Student: Here is the target, a tetratricopeptide repeat protein from Acinetobacter, possibly one domain of it: SEPDPMLAIEYYQKAVKENFYPAINNLADIYENGSGVEQNINKAVELYNIAAEQGIAAAEWSLGLLYFNGDLVDQNIPLAQYWLQKAEANGWFPAQDLLISIDENYQKI
And here is the starting binder, a 70-residue minibinder: MTAPEIYKKLKEKYPDDPEKLLEAVKKEAEKAKEELKNYKGDNYEEAVLEAKSLQKIANYIKIKNKVESQ

Here is the predicted structure of the unmutated complex.
């Protein structure tokens, strides 16, 4: 049978306390998608910020996409660019492509 | 390989075919997700992160291709 979502959340909460940033990124993704728990975008953003501030490029990319897409949070192109630039600096090659696209389409279109 | 390394190699392989790039990244995302079902290594959460990252890259490519195709 499927794992108890509350037990999975308790595991990740311990990872947050212990600064295990890959697990923090993964918990953020769980809340973003509502995977086994009720979707909670505010919690997802909080957790992504924790991982992204510590240089987890996947989290920086995720924040960049959230603010670029604007479907789950209000679109914020400057904030998307900020996080995408950090992801690019940490080796996240897809962020470079999106940054070029933003420069072409959102800089005074 | 990491998710961004996989993306980079696939983009080099399919530089002029954005739909083949999308399909290749989707295939890698499904492969990574399937490998998690029997994962026995010490770095499970990092493996989960990589699989989730491939899926997010695929979703981004899908949206980009749709916009560019008009």
């Amino acid at each position: 049978s499927e794992p108890d979502p509350m037990l999975a959340i308790e595991y990740y909460q311990k990872a947050v306390k212990e600064n295990f940033y890959p697990a923090i990124n993964n918990l953020a993704d769980i809340y973003e998608n509502g995977s086994g728990v009720e979707q909670n975008i505010n919690k997802a953003v909080e957790l992504y910020n924790i991982a992204a501030e510590q240089g987890i490029a996947a989290a920086e990319w995720s924040l960049g996409l959230l603010y670029f897409n604007g479907d789950l949070v209000d679109q914020n192109i400057p904030l998307a660019q900020y996080w995408l630039q950090k992801a690019e600096a940490n080796g996240w090659f897809p962020a470079q492509d999106l940054l070029i696209s933003i420069d072409e389409n959102y800089q005074k279109i | 390989m990491t998710a961004p390394e996989i993306y980079k190699k696939l983009k080099e392989k399919y530089p002029d075919d954005p739909e083949k790039l999308l399909e290749a990244v989707k295939k890698e995302a499904e492969k990574a997700k399937e490998e998690l079902k029997n994962y026995k290594g010490d770095n499970y959460e990092e493996a989960v992160l990589e699989a989730k990252s491939l899926q997010k890259i695929a979703n981004y490519i899908k949206i980009k291709n749709k916009v560019e195709s008009q």
How does the starting design sit on the target?

Tutor: It uses two of its three helices. On helix 1, the binder's Pro4, Tyr7 and Lys8 lie against the target's Trp92, Phe93 and Pro94, while Tyr7 hydrogen-bonds to target Asp97 and Lys11 forms a salt bridge with it. Helix 3 does most of the work. Its Glu45, Glu46, Val48 and Leu49 cover a patch around target Tyr12, Phe20, Pro22 and Asn26; Lys52 and Lys56 reach acidic Asp29, and Lys56 also Glu32; Ile57 and Tyr60 meet target Trp61. Bear in mind that the structures and the outcomes we discuss all come from computer prediction, and real binding may differ.

Student: I wonder if you could help me understand the effect of K56Y on how well the binder is predicted to recognise the target.

Tutor: Predicted recognition suffers badly. In the incumbent, binder Lys56 makes salt bridges with target Asp29 and Glu32, hydrogen-bonds to Tyr48 and Ser62, and touches Ser62. Tyrosine carries no positive charge to answer those two acids, which probably matters. The model gives no dependable placement for this mutant, so its new contacts can't be read. Only mutants that beat the incumbent are kept, so K56Y is dropped.

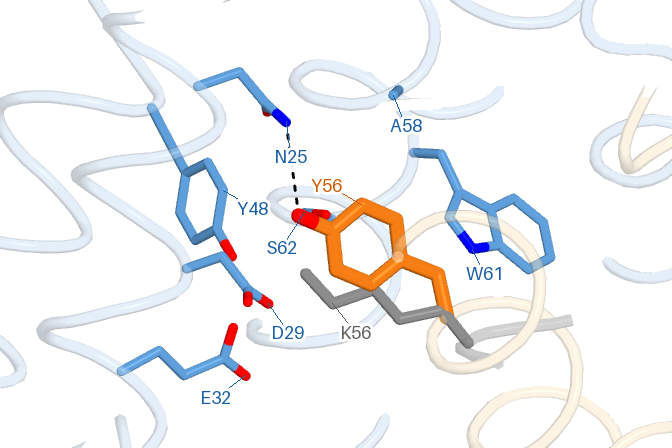
Close-up of K56Y, with the old side chain gray, the new one orange and target residues including Asp29, Glu32, Tyr48 and Ser62 blue. Each close-up shows one of several predicted models, with close polar atoms joined by dashes; the discussion ignores those that don't recur across predictions.

Student: If K56H were the only difference from the incumbent, would predicted binding remain the same?

Tutor: No, it would decrease sharply, according to the model. The same salt bridges and hydrogen bonds are at stake. Histidine is shorter than lysine and mostly uncharged at neutral pH, so it is likely a poor answer to target Asp29 and Glu32. Again the mutant's pose is too uncertain to interpret, and the incumbent stands.

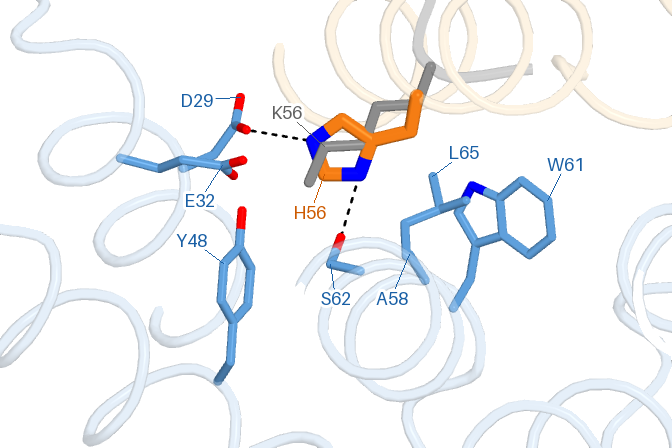
Close-up of K56H beside target Asp29, Glu32, Tyr48 and Ser62.

Student: Answer with up, down or flat: how does the E45L + I63N mutant affect predicted binding?

Tutor: Up, plainly. Binder Glu45 hydrogen-bonds to target Tyr12 and Asn26 and touches Tyr12, Phe20 and Ala23. Leu45 gives up those side-chain hydrogen bonds but lies against Tyr11, Tyr12 and Phe20, and the binder's backbone still hydrogen-bonds to Asn26. A nonpolar side chain probably suits these aromatic rings better. Residue 63 has almost no contact with the target before and none that lasts after, but the two mutations aren't tested apart. Both carry forward into the new incumbent.

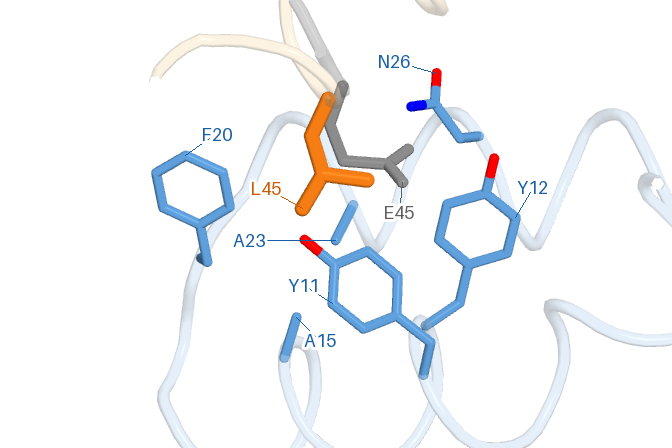
Close-up of E45L among target Tyr11, Tyr12, Phe20 and Asn26.

Student: I wonder if you could help me understand the effect of K8M, on helix 1, on predicted recognition.

Tutor: Recognition is expected to suffer, by a plain margin. Binder Lys8 rests on target Phe93, and so does Met8. The listed contacts don't account for the drop; the mutant does lose a positive charge, but no partner for that charge is seen. Lys8 stays.

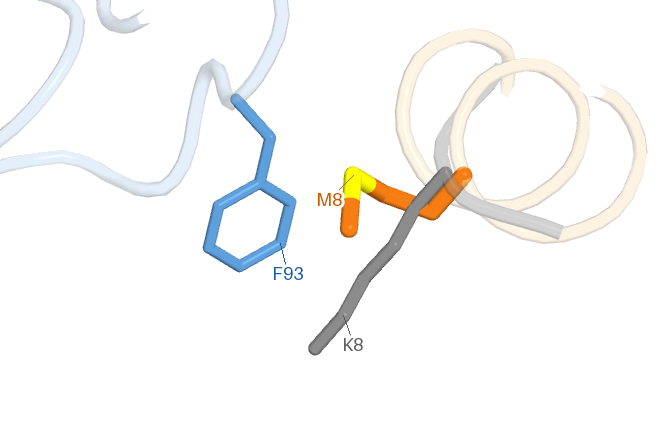
Close-up of K8M at target Phe93.

Student: If Y7F were the only difference from the incumbent, would predicted binding remain the same?

Tutor: No, it would increase, plainly, by the model's estimate. Phe7 keeps Tyr7's contacts with target Phe93, Pro94 and Asp97 but loses the hydrogen bond to Asp97. Meanwhile the binder's Tyr60 gains a hydrogen bond to Asp97 and another to the backbone of target Leu98. Perhaps removing one hydroxyl leaves Asp97 free for the other tyrosine. Y7F joins E45L and I63N in the incumbent.

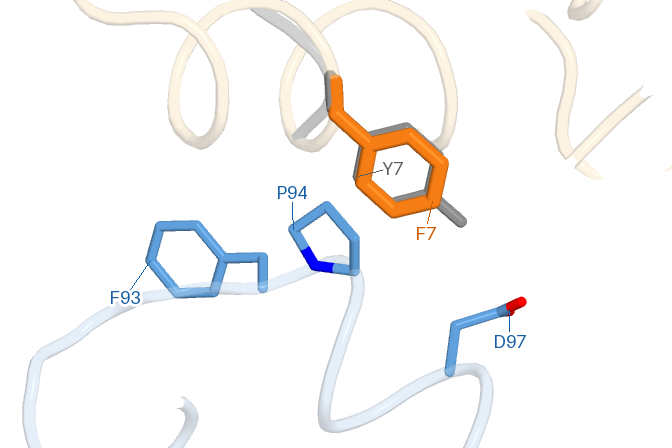
Close-up of Y7F against target Phe93, Pro94 and Asp97.

Student: Answer with up, down or flat: how does the Y60F mutant affect predicted binding?

Tutor: Down, by a large margin. Binder Tyr60 touches target Trp61, Leu65, Asp97 and Leu98, and hydrogen-bonds to Asp97 and to Leu98's backbone. Phe60 keeps the contacts with Trp61, Asp97 and Leu98 but loses Leu65 and both hydrogen bonds. Without a hydroxyl it can't make them, which is the likely cause. The incumbent keeps Tyr60.

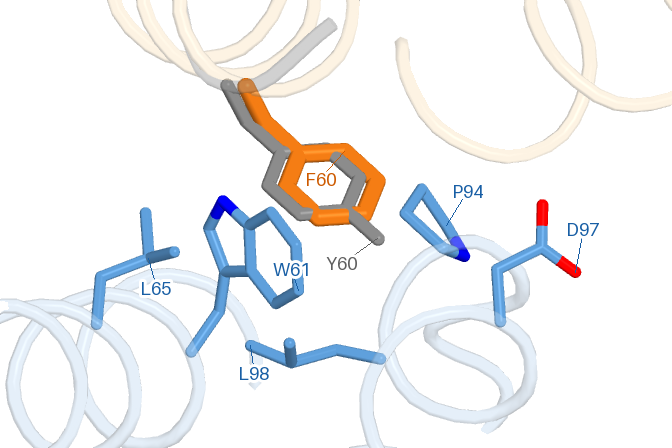
Close-up of Y60F near target Trp61, Leu65, Asp97 and Leu98.

Student: I wonder if you could help me understand the effect of P4V + L45E on predicted recognition.

Tutor: Recognition suffers plainly in the prediction. Val4 actually touches more of the target, adding Phe93 and Pro94 to Trp92. Glu45 loses Tyr11 and Tyr12, though it touches Phe20 and Ala23 and hydrogen-bonds to Asn26 by side chain and backbone. Binder Tyr60 also loses its hydrogen bond to Leu98's backbone. A charged group beside the target's aromatic rings may be part of the trouble, but the pair can't be split here. Neither mutation is kept.

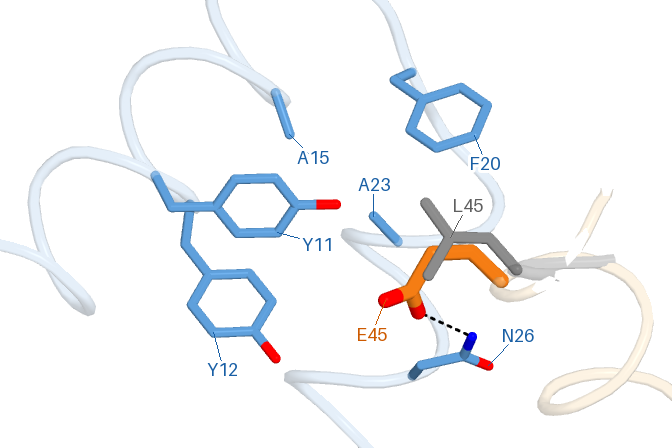
Close-up of L45E by target Tyr11, Tyr12, Phe20 and Asn26.

Student: If Y44K + L49R were the only differences from the incumbent, would predicted binding remain the same?

Tutor: No, it would decrease, and plainly, on the model's reckoning. Residue 44 has no steady contact with the target in either version. Binder Leu49 sits against target Pro22, Asn25 and Ala58, whereas Arg49 holds only Ala58, and nearby Val48 and Lys52 lose their contact with Asn26. Arginine's size and charge probably suit this spot less well than leucine, though the mutations came together. The incumbent stands.

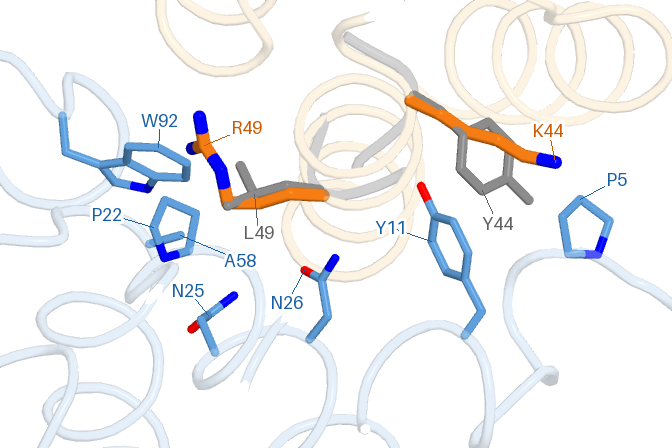
Close-up of L49R and Y44K, with target Pro22, Asn25, Asn26 and Ala58.

Student: Answer with up, down or flat: how does the K11L + L49A mutant affect predicted binding?

Tutor: Down, by a large margin. Leu11 trades Lys11's salt bridge with target Asp97 for contact with Phe93. Ala49 gives up Pro22, Asn25 and Ala58, leaving only a faint touch on Asn26, and binder Val48 loses Asn26. A lost charge pair and a smaller nonpolar side chain could each hurt; nothing here says which counts more. Lys11 and Leu49 remain.

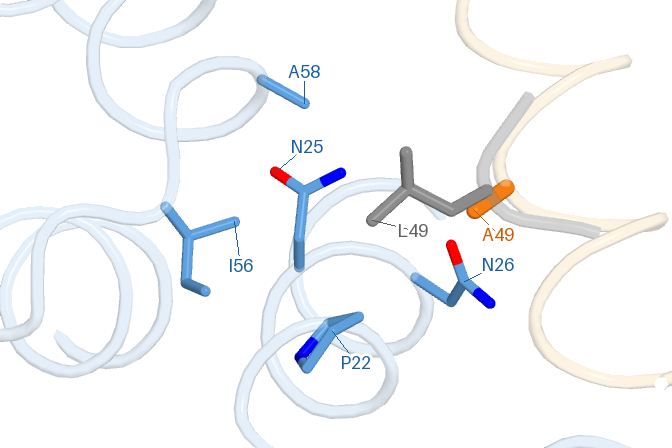
Close-up of L49A near target Pro22, Asn25, Asn26 and Ala58.

Student: I wonder if you could help me understand the effect of A3L, near the start of helix 1, on predicted recognition.

Tutor: Predicted recognition suffers badly. Binder Ala3 only grazes target Trp92, so little contact is there to lose. Leucine's extra bulk may be unwelcome, but with no trustworthy pose for the mutant, that remains a guess. Ala3 stays.

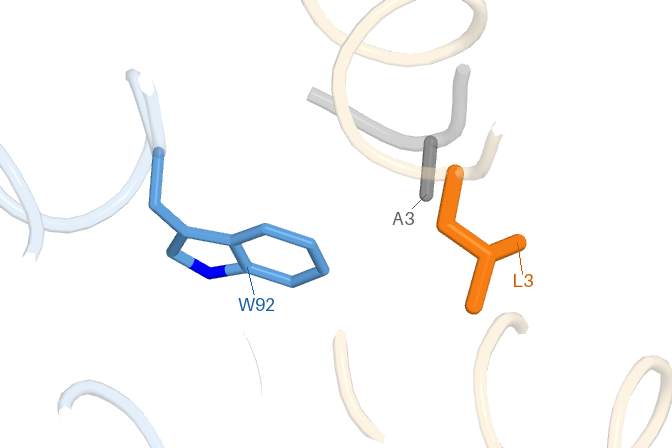
Close-up of A3L at target Trp92.

Student: If L45F were the only difference from the incumbent, would predicted binding remain the same?

Tutor: Yes, it would remain about the same, as modelled. Phe45 keeps Leu45's contacts with target Tyr11, Tyr12 and Phe20, adds Ala23, and retains the backbone hydrogen bond to Asn26. Both side chains are nonpolar, which may be what matters most here. With no gain, the incumbent keeps Leu45.

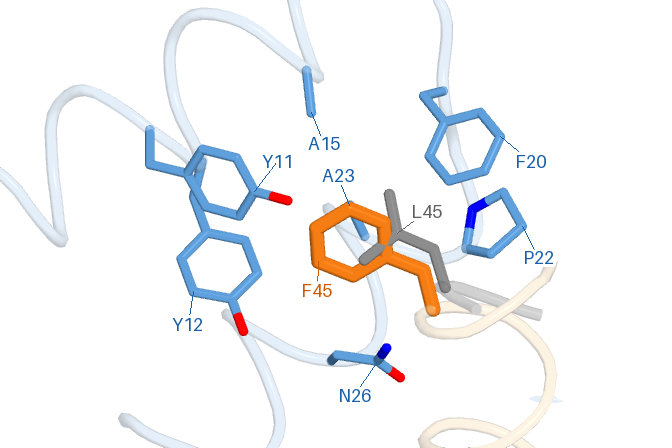
Close-up of L45F amid target Tyr11, Tyr12, Phe20, Ala23 and Asn26.

Student: Answer with up, down or flat: how does the K8Y + E46H mutant affect predicted binding?

Tutor: Down, by a large margin. Yet Tyr8 still meets target Phe93, as Lys8 does, and His46 adds Phe20 to Glu46's contact with Pro22. The contacts therefore don't explain the fall, and the two mutations can't be told apart. Both are dropped.

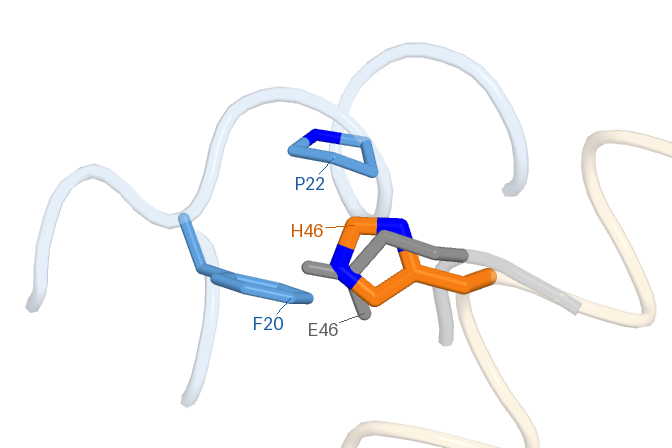
Close-up of E46H facing target Phe20 and Pro22.

Student: I wonder if you could help me understand the effect of I57W on predicted recognition.

Tutor: Recognition is predicted to suffer badly. Binder Ile57 nestles against target Trp61 and Pro94. Tryptophan is much larger and may not fit there, though the model can't place the mutant reliably enough to show it. Ile57 stays.

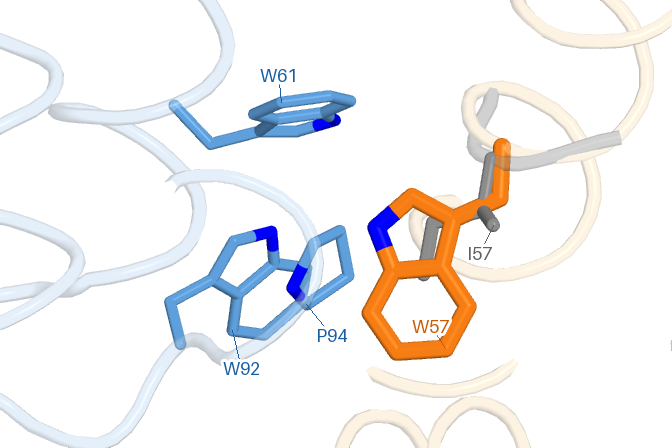
Close-up of I57W with target Trp61, Trp92 and Pro94.

Student: If F7R + K33A were the only differences from the incumbent, would predicted binding remain the same?

Tutor: No, it would decrease sharply, the model suggests. Binder Phe7 lies on target Phe93 and Pro94 and touches Asp97; Lys33, on helix 2, has no steady target contact. Swapping an aromatic ring for a charged chain probably costs contact with Phe93 and Pro94, but the mutant's pose is unreliable and the pair isn't separated. The incumbent is unchanged.

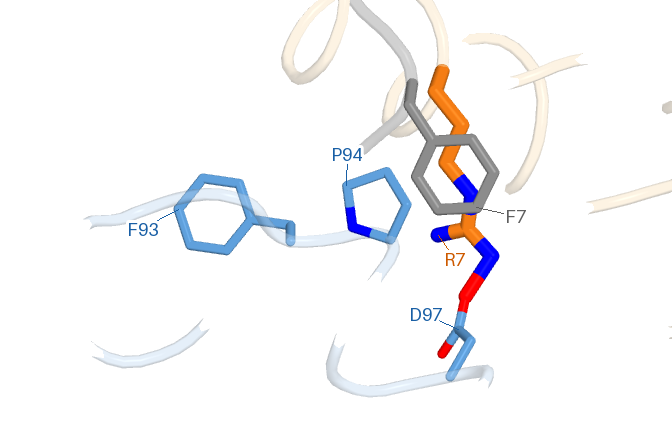
Close-up of F7R by target Phe93, Pro94 and Asp97.

Student: Answer with up, down or flat: how does the F7Y + E46K mutant affect predicted binding?

Tutor: Down, plainly. Tyr7 recovers a hydrogen bond to target Asp97 and keeps Pro94, but loses Phe93. Lys46 moves from Pro22 to Phe20, which binder Asp42 now touches too. Binder Tyr60 loses its hydrogen bond to Asp97, and Lys64 its salt bridge there. Perhaps Tyr7 competes with them for Asp97, but E46K may contribute as well. Phe7 and Glu46 stay.

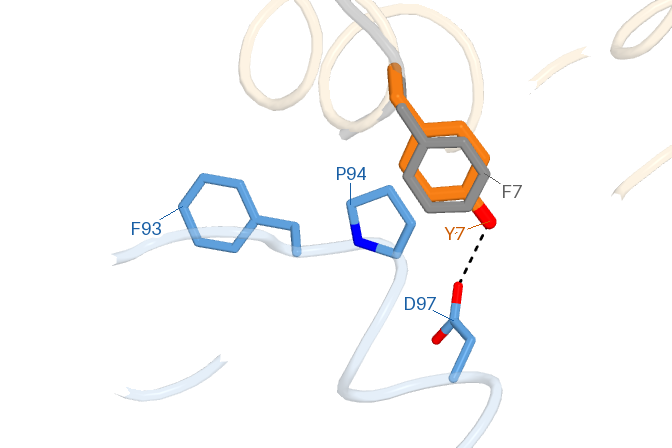
Close-up of F7Y at target Phe93, Pro94 and Asp97.

Student: I wonder if you could help me understand the effect of K56F on predicted recognition.

Tutor: Predicted recognition suffers badly. In the incumbent, Lys56 still pairs with target Asp29 and Glu32 and hydrogen-bonds to Tyr48 and Ser62, and it now touches Trp61 and Leu65. Phenylalanine might suit those last two, but it can't answer the acids, the likelier reason for the fall. No reliable pose emerges, and Lys56 remains.

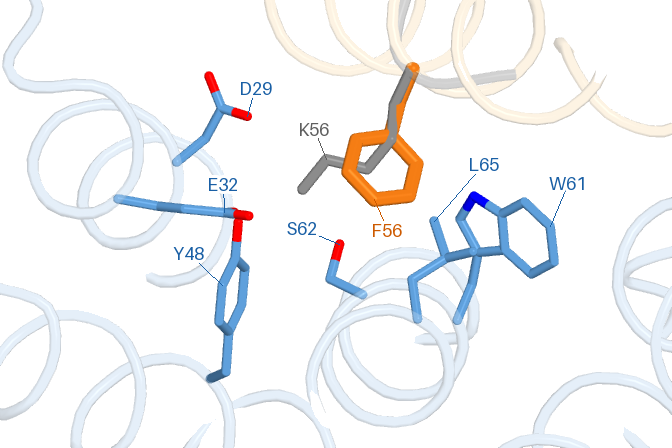
Close-up of K56F, laid onto the earlier design's pose, near target Asp29, Glu32, Tyr48 and Ser62.

Student: If P4V were the only difference from the incumbent, would predicted binding remain the same?

Tutor: No, it would decrease sharply, by the model's estimate. Val4 still touches target Trp92, as Pro4 does, but binder Phe7 loses Asp97 and Lys8 loses Phe93. Those losses fit a weaker helix 1 contact, though they hardly explain so large a drop. Pro4 stays.

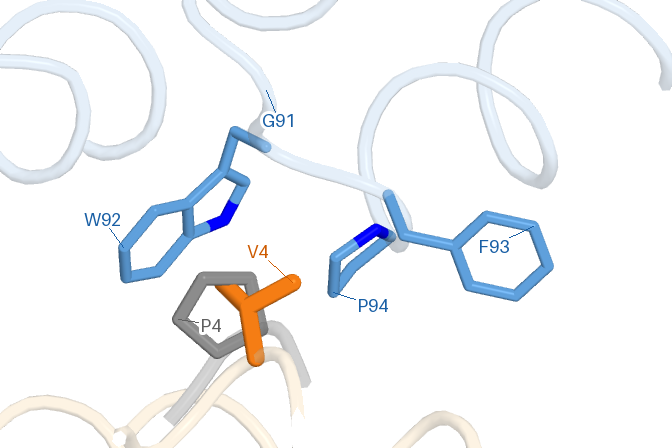
Close-up of P4V near target Trp92, Phe93 and Pro94.

Student: Which design stands at the end, and what does this target want from a binder?

Tutor: The best is the starting design with Y7F, E45L and I63N, predicted to be far better than the start: MTAPEIFKKLKEKYPDDPEKLLEAVKKEAEKAKEELKNYKGDNYLEAVLEAKSLQKIANYIKNKNKVESQ

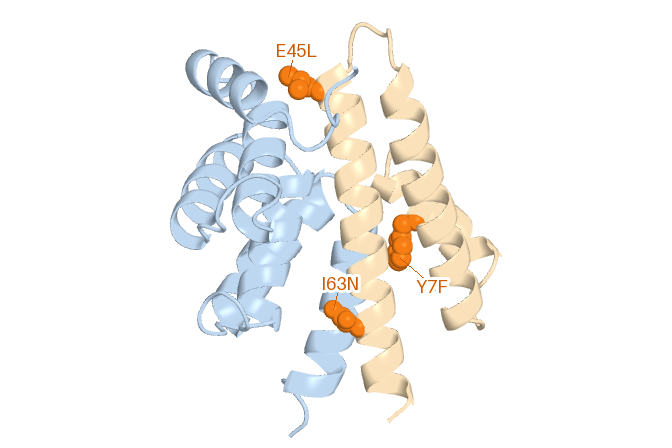
The whole final complex, with the target pale blue, the binder pale orange and the side chains that differ from the start as orange spheres.

Tutor: The predictions favor a lysine at binder position 56, facing target Asp29 and Glu32; tyrosine, histidine and phenylalanine all fail badly there. They favor tyrosine at 60, whose hydroxyl reaches Asp97 and Leu98's backbone, and phenylalanine at 7, an aromatic ring on Phe93 and Pro94 that leaves Asp97 to others. Position 45 seems to want a nonpolar side chain, leucine or phenylalanine, against Tyr11, Tyr12 and Phe20, though glutamate was only ever compared alongside a second mutation.

Ile57 is best not enlarged to tryptophan, nor Ala3 to leucine, and Pro4 is best kept. Lys8 also looks worth keeping, for reasons the contacts don't reveal. Leu49 appears to suit the spot by Pro22 and Ala58, and Lys11 to suit Asp97, but their replacements were tested only in pairs, as were those of Glu46. Above all, avoid giving up the positive charge at 56 or the hydroxyl at 60.